# Reading nanobody substitutions against an HxlR family regulator

The target was an HxlR family transcriptional regulator from Novosphingobium, possibly one domain of the full protein. The site combined a helical surface with neighbouring strands and a loop.

Target sequence: MGLQQISRQTDGTSGAALAQAPAHKARRWYQDGCGAAQALELMGERWSLLIARELLLGARRFNEIRAALPGLSAKILSERLETLEASGVVQPCLLPPPVSARAYGLTQWGQGLEDVLRSLVRWAHREGDVQGEELPLTPVALMLALRSWLVPERIGKLDLWVAFDIAEQRFAARVRASGMTIHPGGAALRAPDLRFTARSARDLHEVLFSGAERDVPEKGLRSEGDPALADRFAGLFAQAGPEPL

Starting nanobody (VHH, 124 residues): QVQLQESGGGLVQPGGSLRLSCAASGFTFYNQAMSWVRQAPGEGREWVSGIMDFEGTTDYADSVKGRFTIARDNVKNTLYLLMDSLKSDDTAVYYCAKPYPAVDSFDIDDIDSWGQGTQVTVSS

Predicted complex (target, then binder):
Amino acid sequence: MGLQQISRQTDGTSGAALAQAPAHKARRWYQDGCGAAQALELMGERWSLLIARELLLGARRFNEIRAALPGLSAKILSERLETLEASGVVQPCLLPPPVSARAYGLTQWGQGLEDVLRSLVRWAHREGDVQGEELPLTPVALMLALRSWLVPERIGKLDLWVAFDIAEQRFAARVRASGMTIHPGGAALRAPDLRFTARSARDLHEVLFSGAERDVPEKGLRSEGDPALADRFAGLFAQAGPEPL
Amino acid sequence: QVQLQESGGGLVQPGGSLRLSCAASGFTFYNQAMSWVRQAPGEGREWVSGIMDFEGTTDYADSVKGRFTIARDNVKNTLYLLMDSLKSDDTAVYYCAKPYPAVDSFDIDDIDSWGQGTQVTVSS
């Protein structure tokens, strides 16, 4: 999403809070005051961060989340959503009429996890991982990759709207000197300069990061707009390891 | 604690009718999809009908469409199955079933809690 990036403000007293801890205060799994340990108390269970990832660009129904994460059982997803809701990361929503379906979204606090997820994406990347490169990506995971690997210095004076139609999901990205923002639903303020259509986020990933052919009708893979601009757009992302760790 | 208790089963002649009830407690009933599932002697469990939480969208197995009606009373926390035009093939134990919280489908593999079941026997 690059939804609203809420200014994260640790209170001027946050790291030095002197409040008494009641004996039964939820100390959870760790006796450790480090912020990383606190983050693991909230998000350290298997699946929790990946569930949050799938919610970065808007609320999703239970079975949409489950379908995005193969191997995640209904029991586990139910348990994770309860825990994430209780901790304030996730909130239930009702989709408006006529759908009137229950969905889940990130809270304003939960949206701050995008920065964490981008850091994990950059940190965990390994050159030459052929098996990893063959694994599927969700459409949201692709959008996260674009924001994770954007090289801001390459943007220059561009101001682009790029539409993505990936399987049944739609996104609109805006690229300008301040960075890239991504909007769910495909809504752009104006007609897009480029449009990419794919059945598979993995196929589009290969187009944008590996130079694969972007017009392959048998895969439903298609690009619309100025080809030179499409080349320029793909060039905004680092190939391999632009971020040392 | 989740509790589901069925009642209303019994012996009935072909063409007859029964109303099954399921008293539910231990969870927020109005927020849950609910199902009826049946098991005939020597058979596996067969999903019969389901009703979604808000607005009450219903669905039925092909074998019972037009003959069975699922309903819920969110004030009394009770699920119903109205069975008309009963056939000998409907003979089974009928279970009230609740999926894991937040599940929005009627997949039998996603059921969290089962009632004890109530026997329905259709015989001449």

All structures and binding outcomes here came from computation, and none was measured. Numbering runs sequentially along each chain and follows no antibody scheme.

On the target, the helical part included Phe62, Asn63, Arg66, Ala74, Lys75 and Ser78. The strands supplied Leu94, Leu95, Ser100, Ala101, Arg102 and Tyr104, and Arg61 lay in the loop. Each step was compared with the reference, meaning the best design up to that point.

## Step 1: Tyr100→Leu

The binder's Tyr100, in CDR3, rested against target Ala74 and Lys75. Tyr100→Leu yielded a binder predicted to grip the target less firmly than the reference.

The variant could not be placed reliably, so its contacts were unknown. Leucine is hydrophobic but lacks the broad ring, which may have been needed to cover this helical patch. Tyrosine stayed.

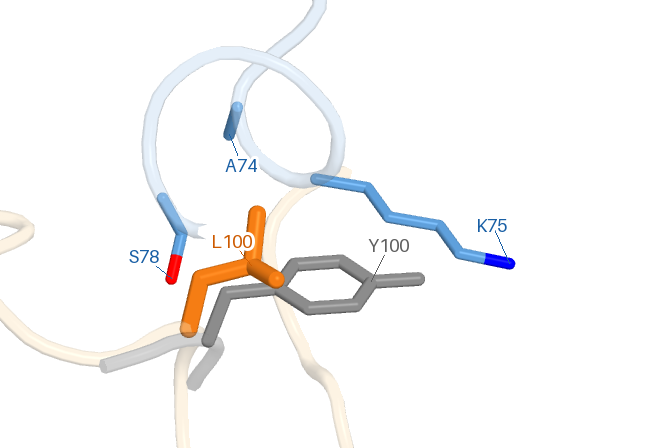
Tyr100→Leu is overlaid on the reference pose, with the old side chain gray, the new one orange, and target Ala74, Lys75 and Ser78 blue. These views use one predicted model apiece and draw its polar contacts as dashes; some don't hold up in repeat predictions, and the text doesn't count them.

## Step 2: Tyr100→Lys

The same tyrosine, beside target Ala74 and Lys75, became a flexible, positively charged lysine. The computed verdict on Tyr100→Lys was reduced binding.

Again, no dependable pose emerged. Repulsion from target Lys75 could have contributed, but losing the aromatic side chain was the simpler explanation, since it also fitted leucine. The starting design remained the reference.

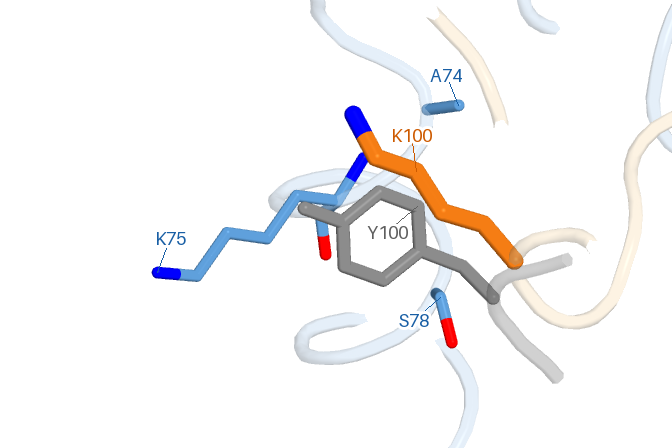
Tyr100→Lys is overlaid on the reference pose beside target Ala74, Lys75 and Ser78.

## Step 3: Glu55→Pro

Glu55, in the binder's CDR2, had no consistent contact with the target. Against the reference, the Glu55→Pro variant was predicted to be the stronger binder.

The pose shifted: the proline settled against target Ser100, and binder Phe54 gained contact with target Ala101. Proline restricts the backbone and offers a small nonpolar surface, so it plausibly helped CDR2 fit against the strand. The substitution was carried forward.

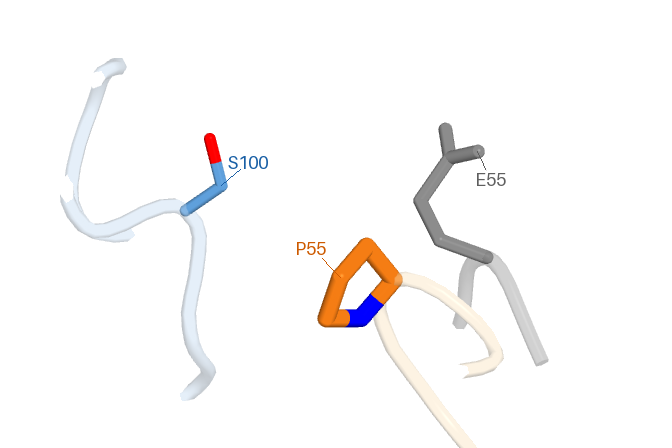
Glu55→Pro is shown with target Ser100.

## Step 4: Val103→Met

The binder's Val103, in CDR3, sat against the ring of target Phe62. After Val103→Met, modelled binding was sharply reduced.

There was no trustworthy pose to inspect. Valine is short and branches close to the backbone, so the longer, floppier methionine may have been a poor fit for a snug contact. Valine was retained.

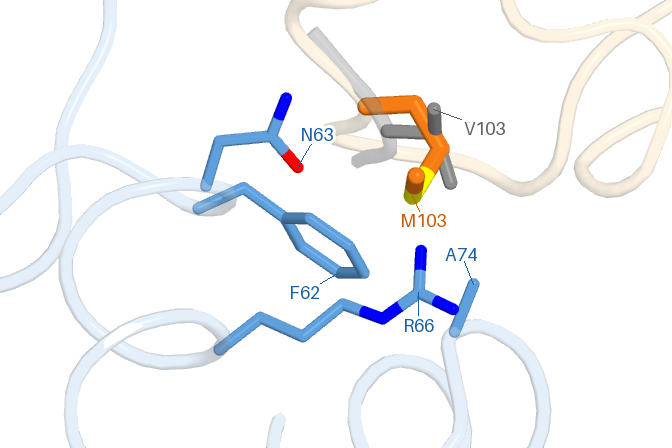
Val103→Met is superimposed on the reference pose with target Phe62, Asn63, Arg66 and Ala74.

## Step 5: Tyr30→Ser

In the binder's CDR1, Tyr30 only grazed target Arg102. The change was Tyr30→Ser, and the prediction classed it as stabilizing for binding.

Serine made no lasting target contact, so the contacts did not explain the gain. Perhaps a bulky ring at the rim had been in the way. Ser30 joined Pro55 in the reference.

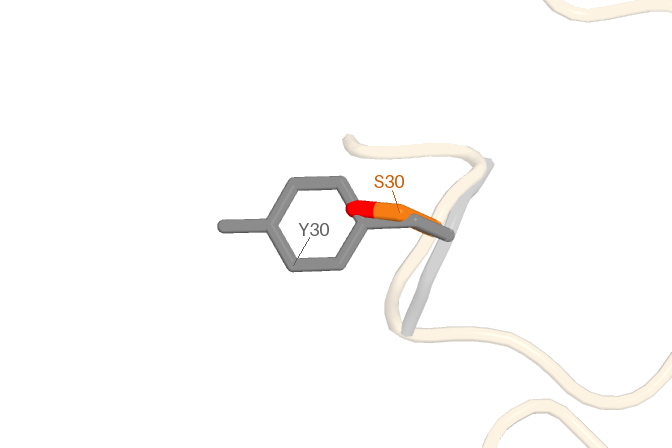
Tyr30→Ser is shown with no target residue near enough to draw.

## Step 6: Val103→Ile and Asp110→Asn

Two CDR3 residues changed together. Val103 had touched target Phe62, while Asp110 had formed a salt bridge with target Arg66 and leaned on Ala74. Set against the reference, the pair came out much weaker in predicted binding.

The binding pose was uncertain. Isoleucine adds a carbon that might have crowded the contact, and asparagine removes the charge a salt bridge needs. Either or both could have been responsible, and neither was kept.

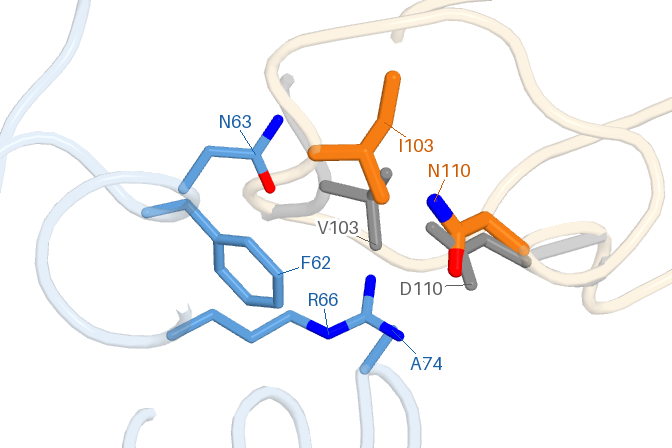
Val103→Ile and Asp110→Asn are laid onto the reference pose with target Phe62, Asn63, Arg66 and Ala74.

## Step 7: Asp104→Ala

The binder's Asp104, in CDR3, lay against target Phe62 and Asn63 and hydrogen-bonded to both the backbone and side chain of Asn63. Asp104→Ala gave a binder expected to hold the target far less firmly than the reference.

No reliable placement was found. Alanine's methyl group carries no charge and cannot accept hydrogen bonds, which suggested that a polar anchor had been lost. Aspartate stayed.

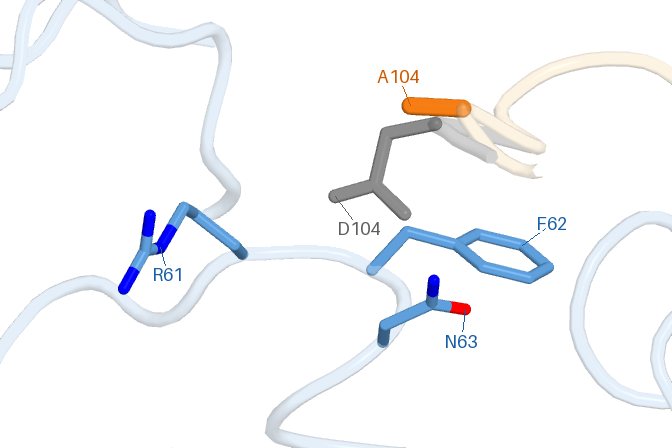
Asp104→Ala is overlaid on the reference pose near target Arg61, Phe62 and Asn63.

## Step 8: Ser30→Gly and Asp53→Ile

The binder's Ser30 had no regular target partner, whereas Asp53, in CDR2, formed a salt bridge with target Arg102. The modelled verdict on Ser30→Gly with Asp53→Ile was greatly reduced binding.

The variant lacked a convincing pose. Losing the charge pair seemed the likelier cause, although neither substitution was tested alone and glycine could have loosened CDR1. Both were dropped.

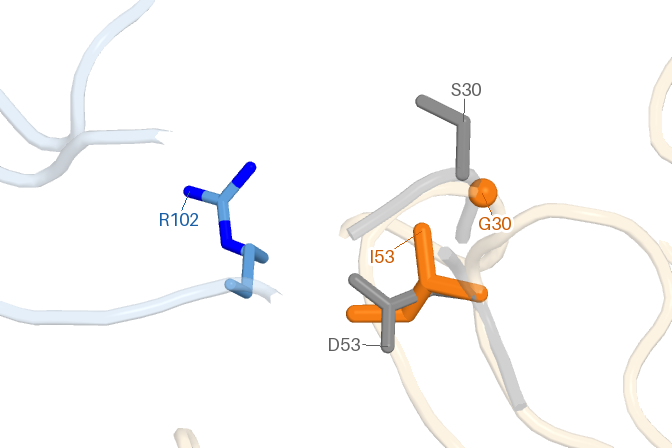
Ser30→Gly and Asp53→Ile are shown with target Arg102.

## Step 9: Pro55→Gly

The binder's Pro55 rested on target Ser100. Compared with the reference, the Pro55→Gly variant was predicted to be the weaker binder.

Glycine held no steady contact there. Proline had now outranked both glutamate and glycine, suggesting that its ring contributed packing or rigidity beyond simply removing a charge. It remained in place.

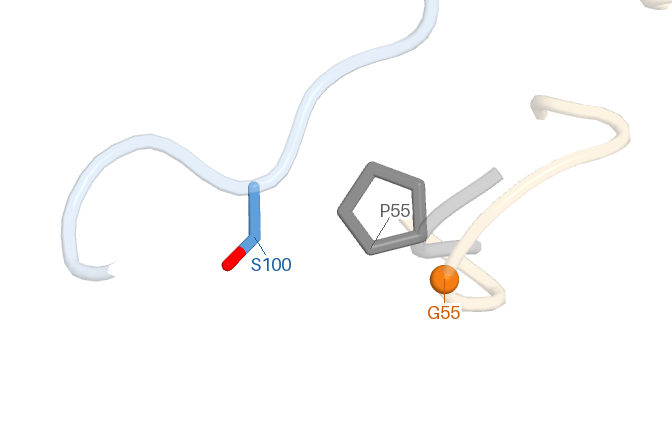
Pro55→Gly is shown beside target Ser100.

## Step 10: Asp104→Asn

Binder Asp104, which touched target Phe62 and hydrogen-bonded to Asn63, became its neutral amide counterpart. Computed binding after Asp104→Asn fell steeply.

Asparagine still touched target Asn63 and hydrogen-bonded to its backbone and side chain, but the Phe62 contact disappeared. Those hydrogen bonds were apparently insufficient. Negative charge may also have mattered, since Asp104 had formed a salt bridge with target Arg61 in the starting design. The reference was unchanged.

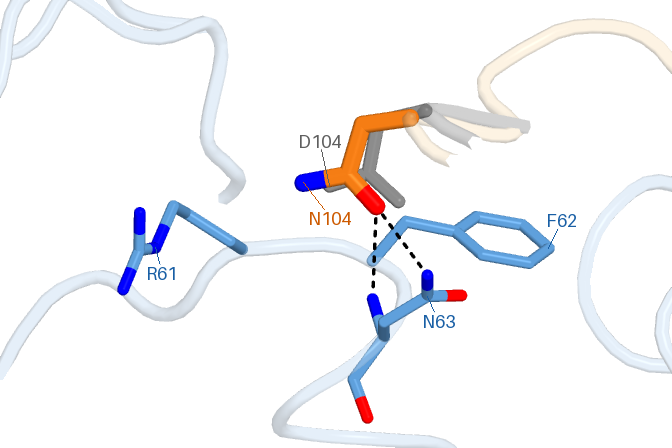
Asp104→Asn is shown with target Arg61, Phe62 and Asn63.

## Step 11: Asp104→Trp

This variant put a large aromatic side chain where binder Asp104 met target Phe62 and Asn63. The change, Asp104→Trp, was predicted to be strongly destabilizing for binding.

Its position on the target remained unresolved. Tryptophan removed the carboxylate, as alanine and asparagine had, and its bulk may have added a steric problem. It was not adopted.

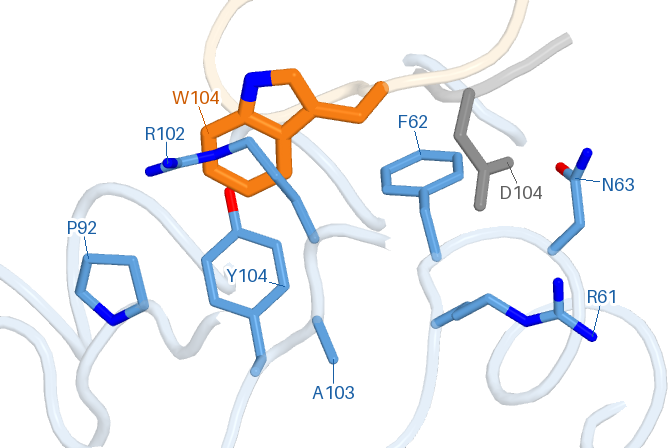
Asp104→Trp is shown among target residues including Arg61, Phe62, Asn63, Arg102 and Tyr104.

## Step 12: Asn31→Arg and Ala102→Gly

Binder Asn31, in CDR1, hydrogen-bonded to target Arg102, and binder Ala102, in CDR3, nestled against target Phe62 and Tyr104. Against the reference, Asn31→Arg with Ala102→Gly came out stronger in predicted binding.

The new arginine had no persistent target contact, and the glycine only brushed the two rings. Elsewhere, binder Asp104 gained packing against target Arg61. Glycine may have let CDR3 settle differently, but the contacts at the substituted positions did not explain the gain, and neither substitution could be credited alone. Both entered the reference.

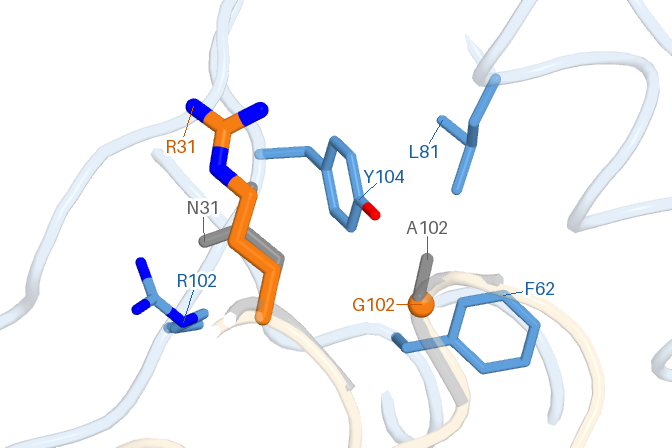
Asn31→Arg and Ala102→Gly are shown with target Phe62, Leu81, Arg102 and Tyr104.

## Step 13: Asp104→Gln

Binder Asp104 now lay against target Arg61, Phe62 and Asn63, with a salt bridge to Arg61 and a hydrogen bond to the Asn63 backbone. Asp104→Gln produced a binder with a far looser predicted grip than the reference.

Glutamine lost those contacts and instead hydrogen-bonded to the backbone of target Arg102. Like the other replacements here it was uncharged, consistent with a need for a short, acidic side chain. Aspartate was kept.

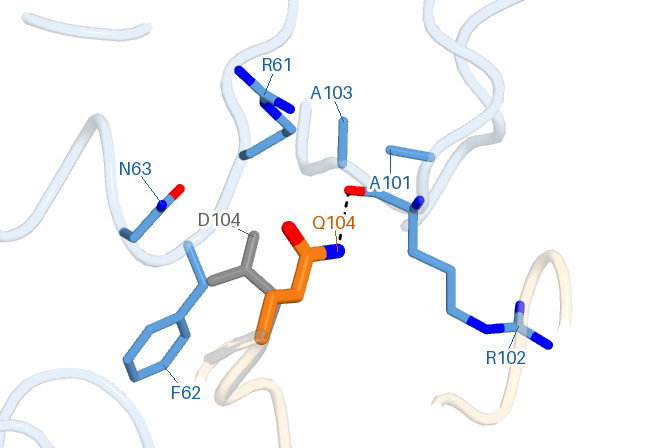
Asp104→Gln is shown with target residues including Arg61, Phe62, Asn63 and Arg102.

## Step 14: Pro101→Ala and Val103→Leu

In CDR3, the backbone of Pro101 hydrogen-bonded to target Ser78, and Val103 touched target Phe62. The predicted verdict on Pro101→Ala with Val103→Leu was much reduced binding.

Both local contacts survived, but binder Phe54 lost its packing against target Arg102, as did binder Asp104 against target Phe62 and Asn63. A looser backbone, a larger side chain or both may have disturbed the wider fit. Neither substitution was retained.

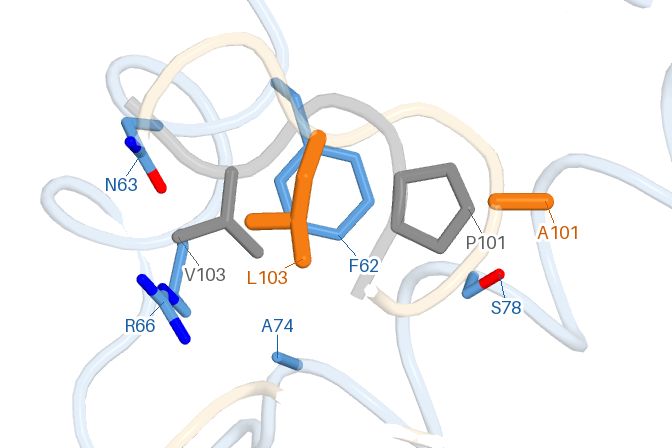
Pro101→Ala and Val103→Leu are shown with target Phe62, Asn63, Arg66, Ala74 and Ser78.

## The resulting design and the site's preferences

The best design carried Tyr30→Ser, Asn31→Arg, Glu55→Pro and Ala102→Gly. It ranked far above the start in predicted binding, with a confidently modelled interface.

Final sequence: QVQLQESGGGLVQPGGSLRLSCAASGFTFSRQAMSWVRQAPGEGREWVSGIMDFPGTTDYADSVKGRFTIARDNVKNTLYLLMDSLKSDDTAVYYCAKPYPGVDSFDIDDIDSWGQGTQVTVSS

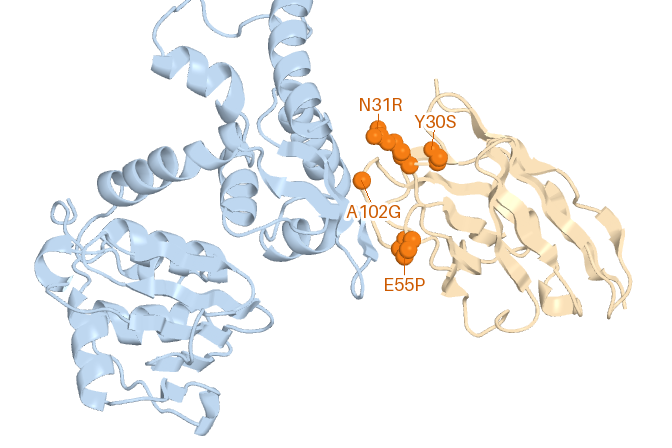
The whole final complex shows the target in pale blue, the binder in pale orange and the side chains that differ from the start as orange spheres.

The predictions favored a binder that met the target's arginines with aspartates: Asp104 with Arg61, Asp53 with Arg102, and Asp110 with Arg66. The evidence was firmest for Asp104, since the other two were changed only in paired substitutions.

Around those charges, they favored an aromatic Tyr100 over target Ala74 and Lys75, a compact Val103 against target Phe62, and a rigid Pro55 on target Ser100. Binder Phe54, never varied, covered target Leu94, Ser100, Ala101 and Arg102, while the backbone of binder Pro101 engaged target Ser78. Serine was preferred over tyrosine at binder position 30, and Arg31 and Gly102 were favored as a pair.

The predictions argued against neutralizing the interface aspartates, enlarging Val103, removing the Tyr100 ring or making position 55 flexible. Even a swap as conservative as Asp104→Asn carried a large predicted cost.